Designing a minibinder against a Streptosporangiales SCP2 domain protein

The target was an SCP2 domain-containing protein from Streptosporangiales.

Target sequence: MGETLPPDHDNAEQLRGMLHAVGTPDELRQLLEAPGVDDAVITQFVQTVGVDDVLDRVFTLMGTRFIPEKAGKDGGSVQWNIDTPEGVRTYHLLIAGGTAQGRRGAPDKAKVTLGMSLPNLLRLCAGRLNGVTGVMTGKIKISGDMMFGAKMQGWFDYS

Starting binder sequence: SKEEELKKIVEQFEKDEELTENGPFTQETLDIDDKLVELLEEFEEEFGDSNDPIVQYAKLTIFMPFMQRILSKVLLALFSTPFGGKFFSQ

Here is the predicted structure of the unmutated complex.
């Protein structure tokens, strides 16, 4: 275990300020590469903001990218298990009835389940962790109906 | 054979990803993803579910870049707007 800074207002304020300046994926990537930014710093920042608040917003925003016309009558749930120091947080995206809704907890039946640490979630988002490599090396756990996963790729707006 | 077609398409996908700074998010790679989904559906109709590593890898090469692409847009939007600042300003 390396030394970690204790949670305090100055570290979170500095990270919050830097994140407000991020306007591109490359800038986010550069922030995550900065000297001294490791798993502990990333986790501490999210804990200072509020782990549940950050994750609530991530999954809500994911739902807004859904294109109902592309999915037609298809649907299902994708489950996410995110490891945090405060315990595992479970979320799902429910695709049904022309909507995609991010929700806390496990769904009644998950088509696909993903598991990863909170820092690896952020690295995946920033392009610092390749998703296929992450699965092959055990950093991302995946199970369920991979055909459903492949089909849903056409249902979302990437612009 | 359908297995040979899948191998060719997966190889082309990996080659295209190496050629662009944006990776698999060009119209050409999206067209390849659509074709691969069609071939995977046909393969499963004829032969049923398969534990063949090539088939499983093909599905993964569609799903994980999709997940990364969506999460990147979501996370960037979360941190880049005045709403993002308010969200984190507790």
């Amino acid at each position: 275990m390396g030394e970690t800074l204790p949670p305090d207002h100055d570290n979170a304020e500095q990270l919050r300020g830097m994140l407000h300046a991020v306007g591109t994926p490359d800038e986010l990537r550069q922030l995550l590469e900065a000297p001294g930014v490791d798993d502990a710093v990333i986790t501490q920042f999210v804990q200072t903001v509020g782990v549940d608040d950050v994750l609530d917003r991530v999954f809500t925003l994911m739902g807004t990218r859904f294109i109902p016309e592309k999915a037609g009558k298809d649907g299902g749930s994708v489950q996410w298990n995110i490891d945090t120091p405060e315990g595992v947080r479970t979320y799902h995206l429910l695709i049904a009835g022309g909507t995609a809704q991010g929700r806390r907890g496990a769904p009644d039946k998950a088509k696909v389940t993903l598991g990863m640490s909170l820092p690896n979630l952020l690295r995946l988002c920033a392009g610092r962790l390749n998703g296929v490599t992450g699965v092959m090396t055990g950093k991302i756990k995946i199970s369920g109906d991979m055909m459903f996963g492949a089909k849903m790729q056409g249902w979302f707006d990437y612009s | 054979s359908k297995e040979e077609e899948l191998k060719k398409i997966v190889e082309q996908f990996e080659k295209d990803e190496e050629l662009t700074e944006n990776g698999p998010f060009t119209q050409e790679t999206l067209d390849i993803d659509d074709k691969l989904v069609e071939l995977l559906e046909e393969f499963e109709e004829e032969f049923g579910d398969s534990n063949d590593p090539i088939v499983q890898y093909a599905k993964l090469t569609i799903f994980m870049p999709f997940m990364q692409r969506i999460l990147s847009k979501v996370l960037l939007a979360l941190f880049s707007t005045p709403f993002g600042g308010k969200f984190f300003s507790q």

Every structure and outcome described here came from computer prediction, and none was checked by experiment.

We began with S to E at position 89 of the binder. Grafting this replacement onto the starting design left its predicted grip on the target about the same. The position lay in a loop near the end of the chain, and neither serine nor glutamate made lasting contact with the target, so the new charge apparently had nothing to act on. The starting design remained the current lead.

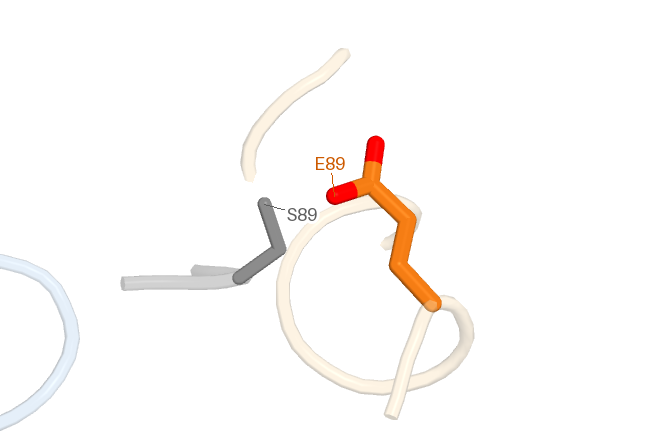
S to E at binder position 89, with no target residue near enough to draw; in these close-ups the old side chain is gray, the new one orange and target residues blue. Only one of the repeated predictions is pictured each time, with dashes for its possible hydrogen bonds; the text follows the consensus of the predictions, so the two can differ.

Next came L to Y at position 75, in the binder's third helix. The predicted interface was worse than that of the current lead. The leucine had rested against the target's L28 and C125, whereas the tyrosine variant could not be placed on the target with confidence. A larger ring tipped with a polar hydroxyl may have been hard to accommodate in that greasy spot.

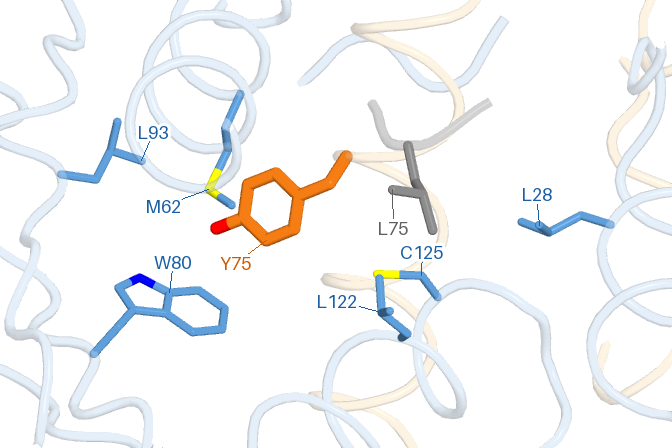
L to Y at binder position 75, with target residues including L28, L122 and C125.

Against the target, the variant with K to R at position 59 was predicted to perform worse than the current lead. The lysine, also in the third helix, had lain against the target's M146 and M147, and with arginine no reliable binding arrangement emerged. Both residues are positive, so the difference probably lay in shape: arginine's broad, flat tip may suit those methionines less well.

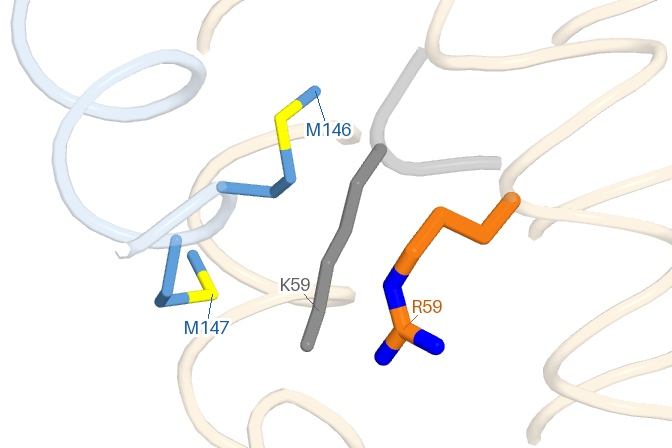
K to R at binder position 59, beside the target's M146 and M147.

Putting R to L at position 69 into the current lead made little difference to its modelled hold. Arginine and leucine both leaned on the target's Y158 from the third helix, and the binder's F63 picked up a contact with the target's M152. At this stage, a nonpolar surface against the tyrosine seemed to serve as well as the charged side chain. The replacement was not kept.

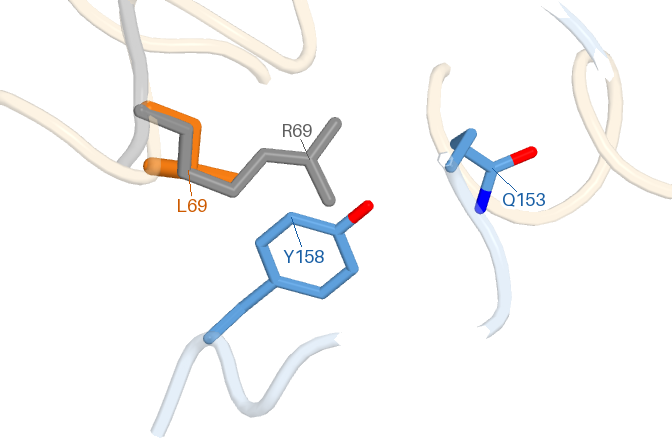
R to L at binder position 69, near the target's Q153 and Y158.

For K to R at position 59 together with S to Q at position 89, the computed interface was poorer than the current lead's. The complex was again uncertain, leaving no new contacts to interpret. Since position 89 had been clear of the target and the arginine had been unfavorable alone, the arginine was the likelier cause.

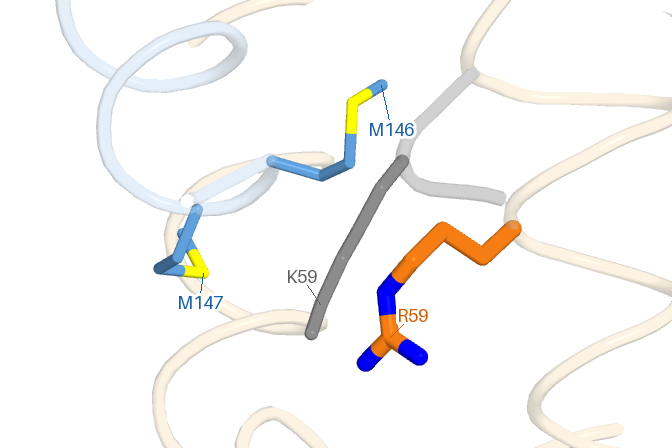
K to R at binder position 59, shown with the target's M146 and M147.

A variant combining L to M at position 40, E to Q at position 44 and L to M at position 76 was expected to do worse than the current lead. L40 and E44, in the binder's second helix, had both touched the target's M147, while L76 in the third had covered the target's T24 and P25. These were chemically mild changes, yet the variant found no dependable position on the target, and we could not tell which was responsible.

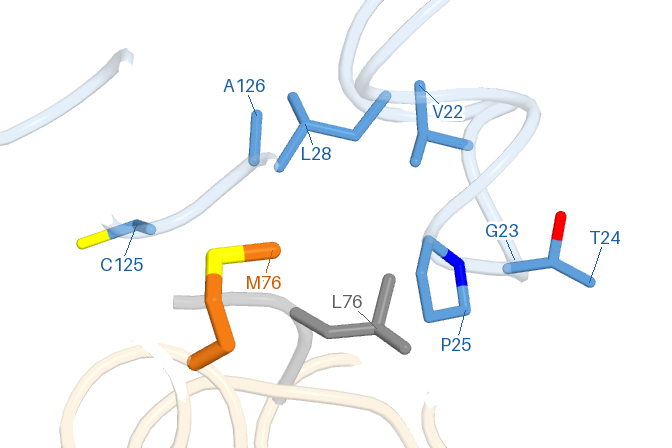
L to M at binder position 76, with target residues including T24, P25 and L28.

Introducing G to N at position 23 and M to I at position 67 greatly strengthened the predicted grip. Loop position 23 had no stable target contact before or after. In the third helix, isoleucine met the same target residues as methionine had, W80 and L114, and nearby the binder's L60 gained the target's I142. A stiffer, branched side chain may have fitted that hydrophobic surface better, or asparagine may have altered the loop, but the two were never separated. This design became the current lead, carrying both replacements forward.

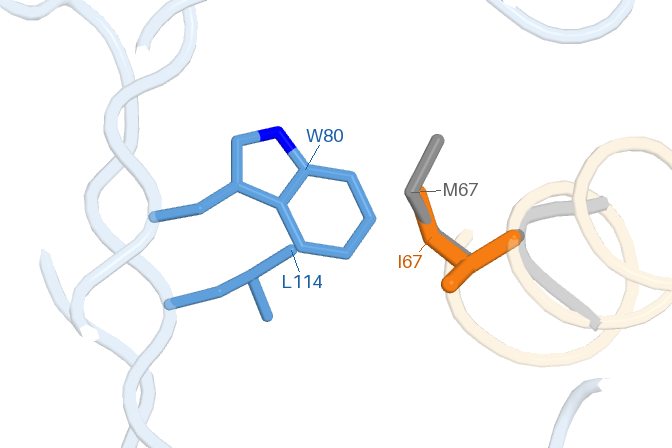
M to I at binder position 67, against the target's W80 and L114.

With E to Q at position 44 and F to L at position 63, the modelled interface was far worse than that of the current lead. Glutamine only grazed the target's M147. The phenylalanine, in the third helix, had reached the target's V112, L114, I142, M146 and G149, and leucine fell short of V112 and L114. That suggested an underfilled pocket, although the replacement at 44 could have contributed.

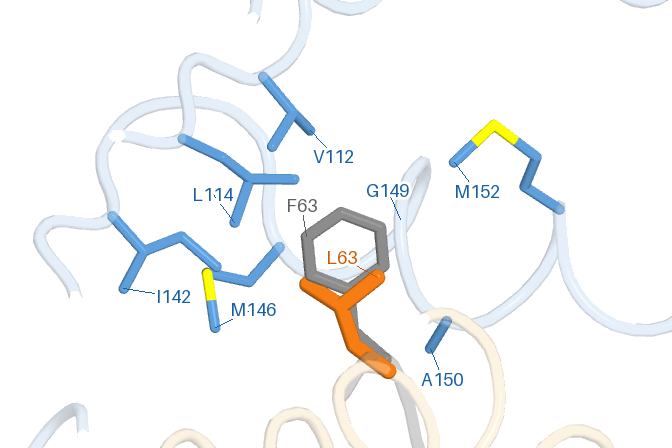
F to L at binder position 63, among target residues including V112, L114, I142 and M146.

The variant carrying I to V at position 62, T to S at position 81 and F to P at position 83 was predicted to outperform the current lead. Valine preserved the third helix's contacts with the target's A150 and Q153, and position 81 stayed free of the target. Proline, in the loop beyond, gave up phenylalanine's contacts with the target's V49 and R57. It may have usefully stiffened that loop, but the contacts did not explain the gain. All three replacements passed into the new current lead.

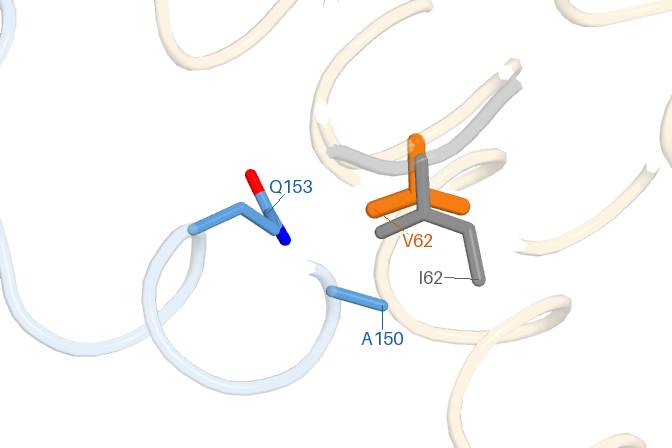
I to V at binder position 62, beside the target's A150 and Q153.

Grafting V to Q at position 74 onto the current lead sharply loosened its predicted grip. From the third helix, valine had nestled among the target's V58, L61 and M62, and the glutamine variant gave no trustworthy complex. Burying an amide among nonpolar side chains strips away its water without supplying hydrogen-bond partners, which plausibly accounted for the loss.

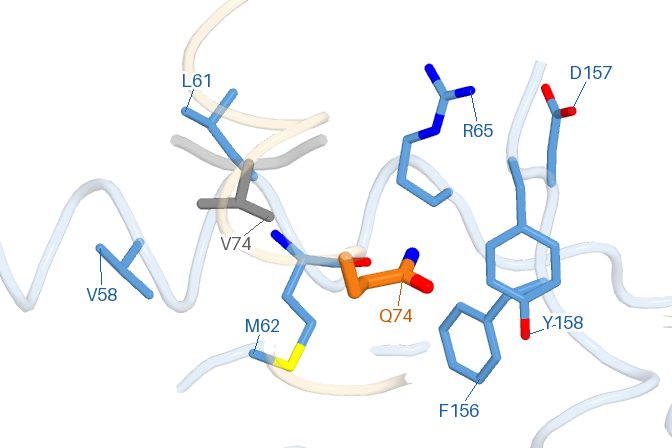
V to Q at binder position 74, with target residues including V58, L61 and M62.

For K to Q at position 59, L to F at position 75 and L to A at position 76, the predicted interface fell below the current lead's. Glutamine kept the target's M146 and M147, and phenylalanine reached beyond the target's C125 to L28 and L122, so a ring could fit there. However, L76 had spanned the target's V22, T24, P25 and L28, and alanine merely brushed P25. That lost coverage may have outweighed the added contacts.

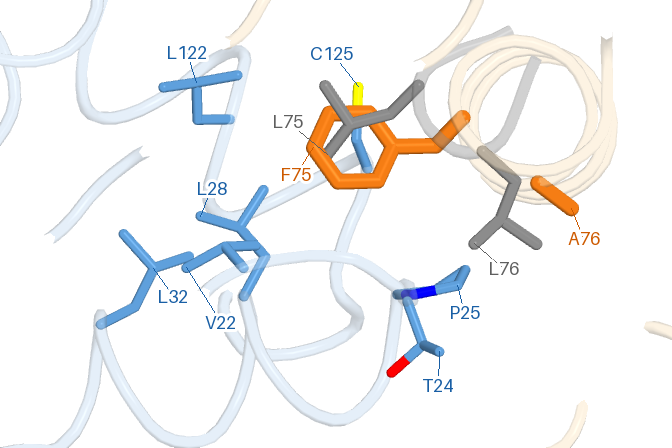
L to F at binder position 75 and L to A at 76, with target residues including P25, L28, L122 and C125.

Against the target, the design with D to Q at position 33, M to E at position 64 and I to K at position 70 was computed to fare far worse than the current lead. In the second helix, D33 had touched the target's Q153. In the third, M64 had met the target's G131, V132, V135 and I140, and I70 the target's M62, R65, F156 and Y158. No convincing placement remained. Two charges on a largely hydrophobic face were the likely trouble, though neither was tried alone.

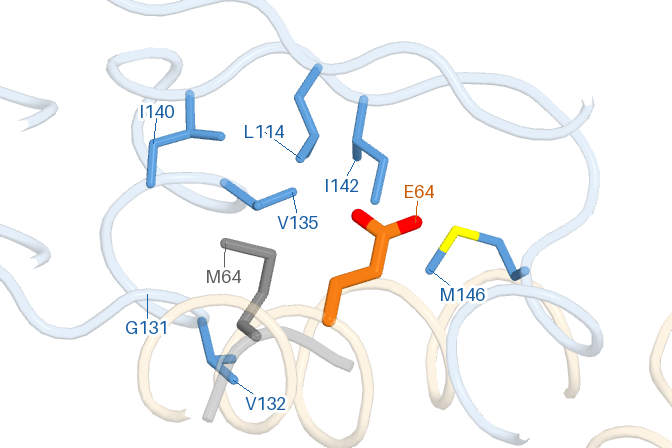
M to E at binder position 64, among target residues including V132, V135 and I140.

Adding M to G at position 64, L to A at position 76 and A to W at position 77 greatly weakened the modelled hold. Glycine scarcely touched the target's I142, and alanine kept only the target's P25. Where A77 had just grazed the target's L61, tryptophan reached the target's R65, D157 and Y158, but the binder shifted and its K59 left the target's M146 and M147. One new bulky group apparently could not make up for two truncated ones, and glycine may also have destabilized the helix.

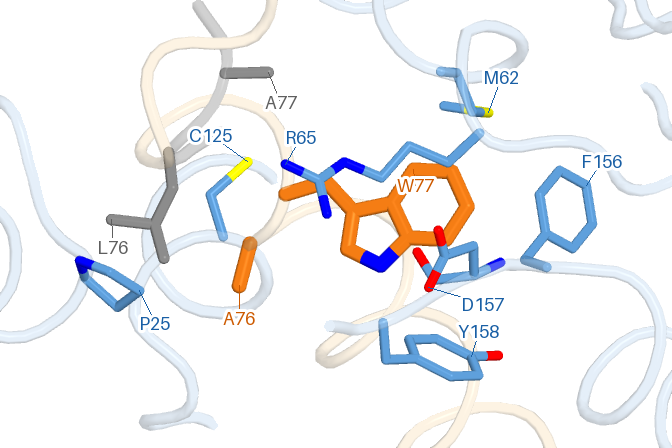
L to A at binder position 76 and A to W at 77, with target residues including P25, R65, D157 and Y158.

The interface predicted for E to Q at position 44, L to A at position 76 and F to V at position 79 was much worse than the current lead's. Glutamine sat a little more fully against the target's M147, while alanine again hardly reached the target's P25. Near the end of the third helix, F79 had contacted the target's L19 and F45, and valine met the target's G23, T24 and P25 instead. Shrinking both neighbors probably left this hydrophobic region poorly covered.

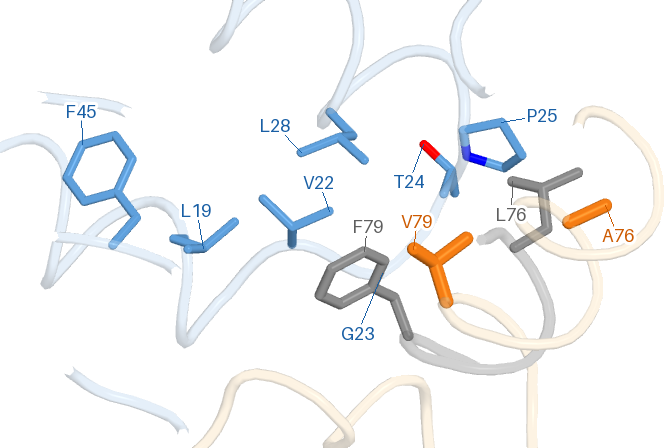
F to V at binder position 79 and L to A at 76, with target residues including L19, P25 and F45.

The variant with R to I at position 69 was expected to perform far worse than the current lead. By now the arginine donated a hydrogen bond to the target's Q153 as well as leaning on the target's Y158. Isoleucine kept only Y158, and the binder's D33 also lost Q153. Leucine had been tolerated in the starting design, which lacked that bond, so arginine's value may have depended on its surroundings. Isoleucine's branching close to the backbone could also have mattered.

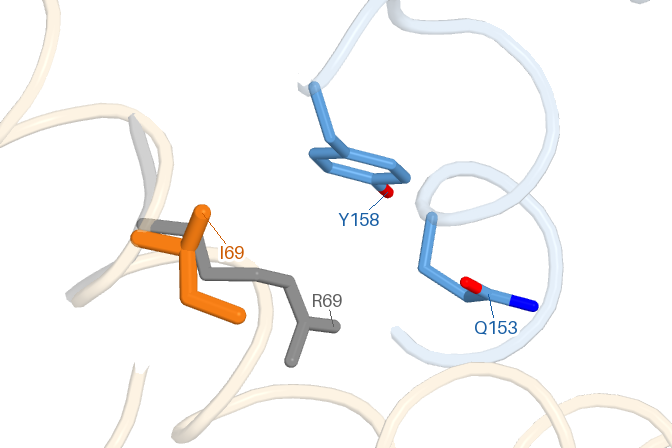
R to I at binder position 69, near the target's Q153 and Y158.

Bringing together K to R at position 59, F to L at position 63 and R to Y at position 69 loosened the predicted grip by a wide margin. The binder moved, and neither R59 nor Y69 held a steady contact with the target. Leucine touched only the target's M146, where phenylalanine had met the target's V112, L114, I142, G149 and M152. This echoed earlier results at these positions without showing which replacement mattered most.

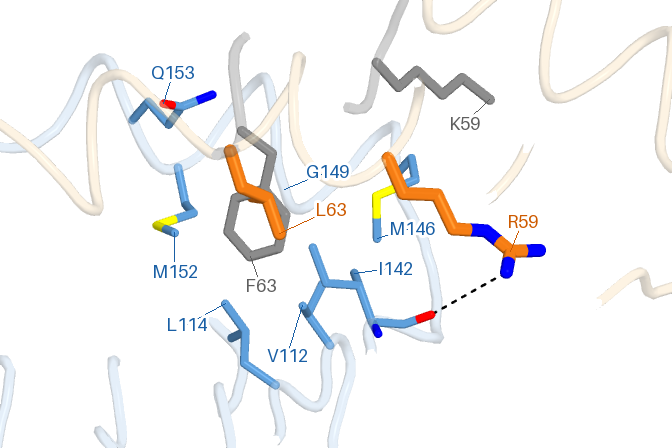
F to L at binder position 63 and K to R at 59, with target residues including V112, L114 and M146.

With D to S at position 33, K to I at position 59 and S to I at position 72, the computed interface was weaker than the current lead's. Serine at 33 nearly lost the target's Q153, while isoleucine at 59 retained the target's M146 and M147. Position 72, in the third helix, only skimmed the target around C125 either way. The binder's V37 also lost the target's A150, so the second helix may have been less well seated, but no single cause stood out.

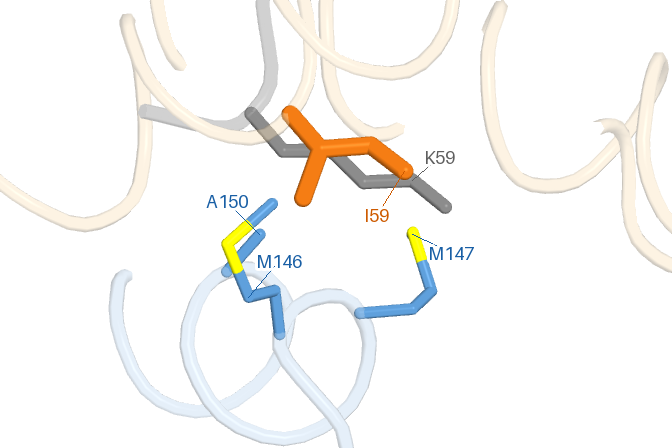
K to I at binder position 59, beside the target's M146, M147 and A150.

Against the target, the variant with K to I at position 73 was predicted to do better than the current lead. The lysine, in the third helix, had hydrogen-bonded to the backbone of the target's terminal S159. Isoleucine instead settled against the target's R65 and Y158. Nonpolar contact with an aromatic ring and an arginine's carbon chain was perhaps worth more than a bond to a mobile chain end. This replacement was kept.

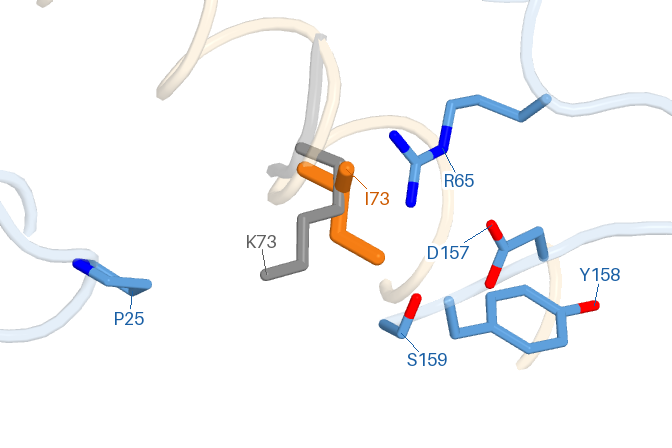
K to I at binder position 73, with target residues including R65, Y158 and S159.

That design was the best overall, with a confidently modelled interface and predicted binding far better than at the start. It carried N23, V62, I67, I73, S81 and P83.

Final binder sequence: SKEEELKKIVEQFEKDEELTENNPFTQETLDIDDKLVELLEEFEEEFGDSNDPIVQYAKLTVFMPFIQRILSIVLLALFSSPPGGKFFSQ

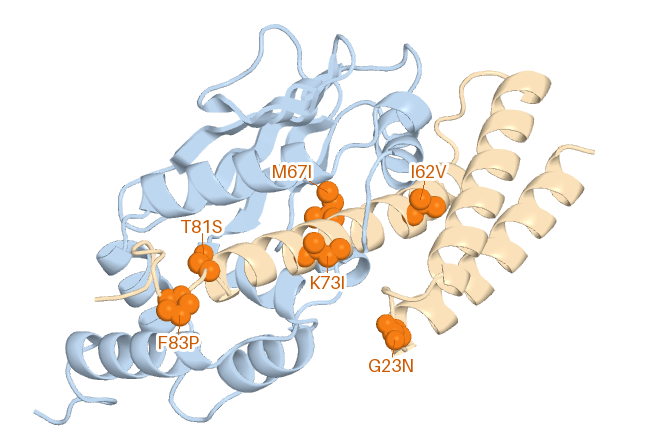
The final complex, with the target pale blue, the binder pale orange and side chains that differ from the start as orange spheres.

Taken together, the predictions favored a long hydrophobic face on the binder's third helix, with the second helix supporting it around the target's M147, A150 and Q153. That face had a large aromatic at 63 reaching the target's V112 and L114, uncharged hydrophobic residues at 64 and 70, isoleucine at 67 against the target's W80, and a small nonpolar residue at 74 among the target's V58, L61 and M62. It continued with leucines at 75 and 76 and phenylalanine at 79. Much of this evidence came from combined replacements, while the preferences at 74 and 75 had support from single ones.

Alongside that face, the models preferred isoleucine to lysine at 73, and lysine to arginine at 59. They also supported keeping arginine at 69, although its hydrogen bond to the target's Q153 was not seen in the final complex, where the binder's D34 made one. What they disfavored was polar or charged groups in the hydrophobic contacts, tyrosine at 75, and designs that shrank the side chains at 63, 64, 76 or 79.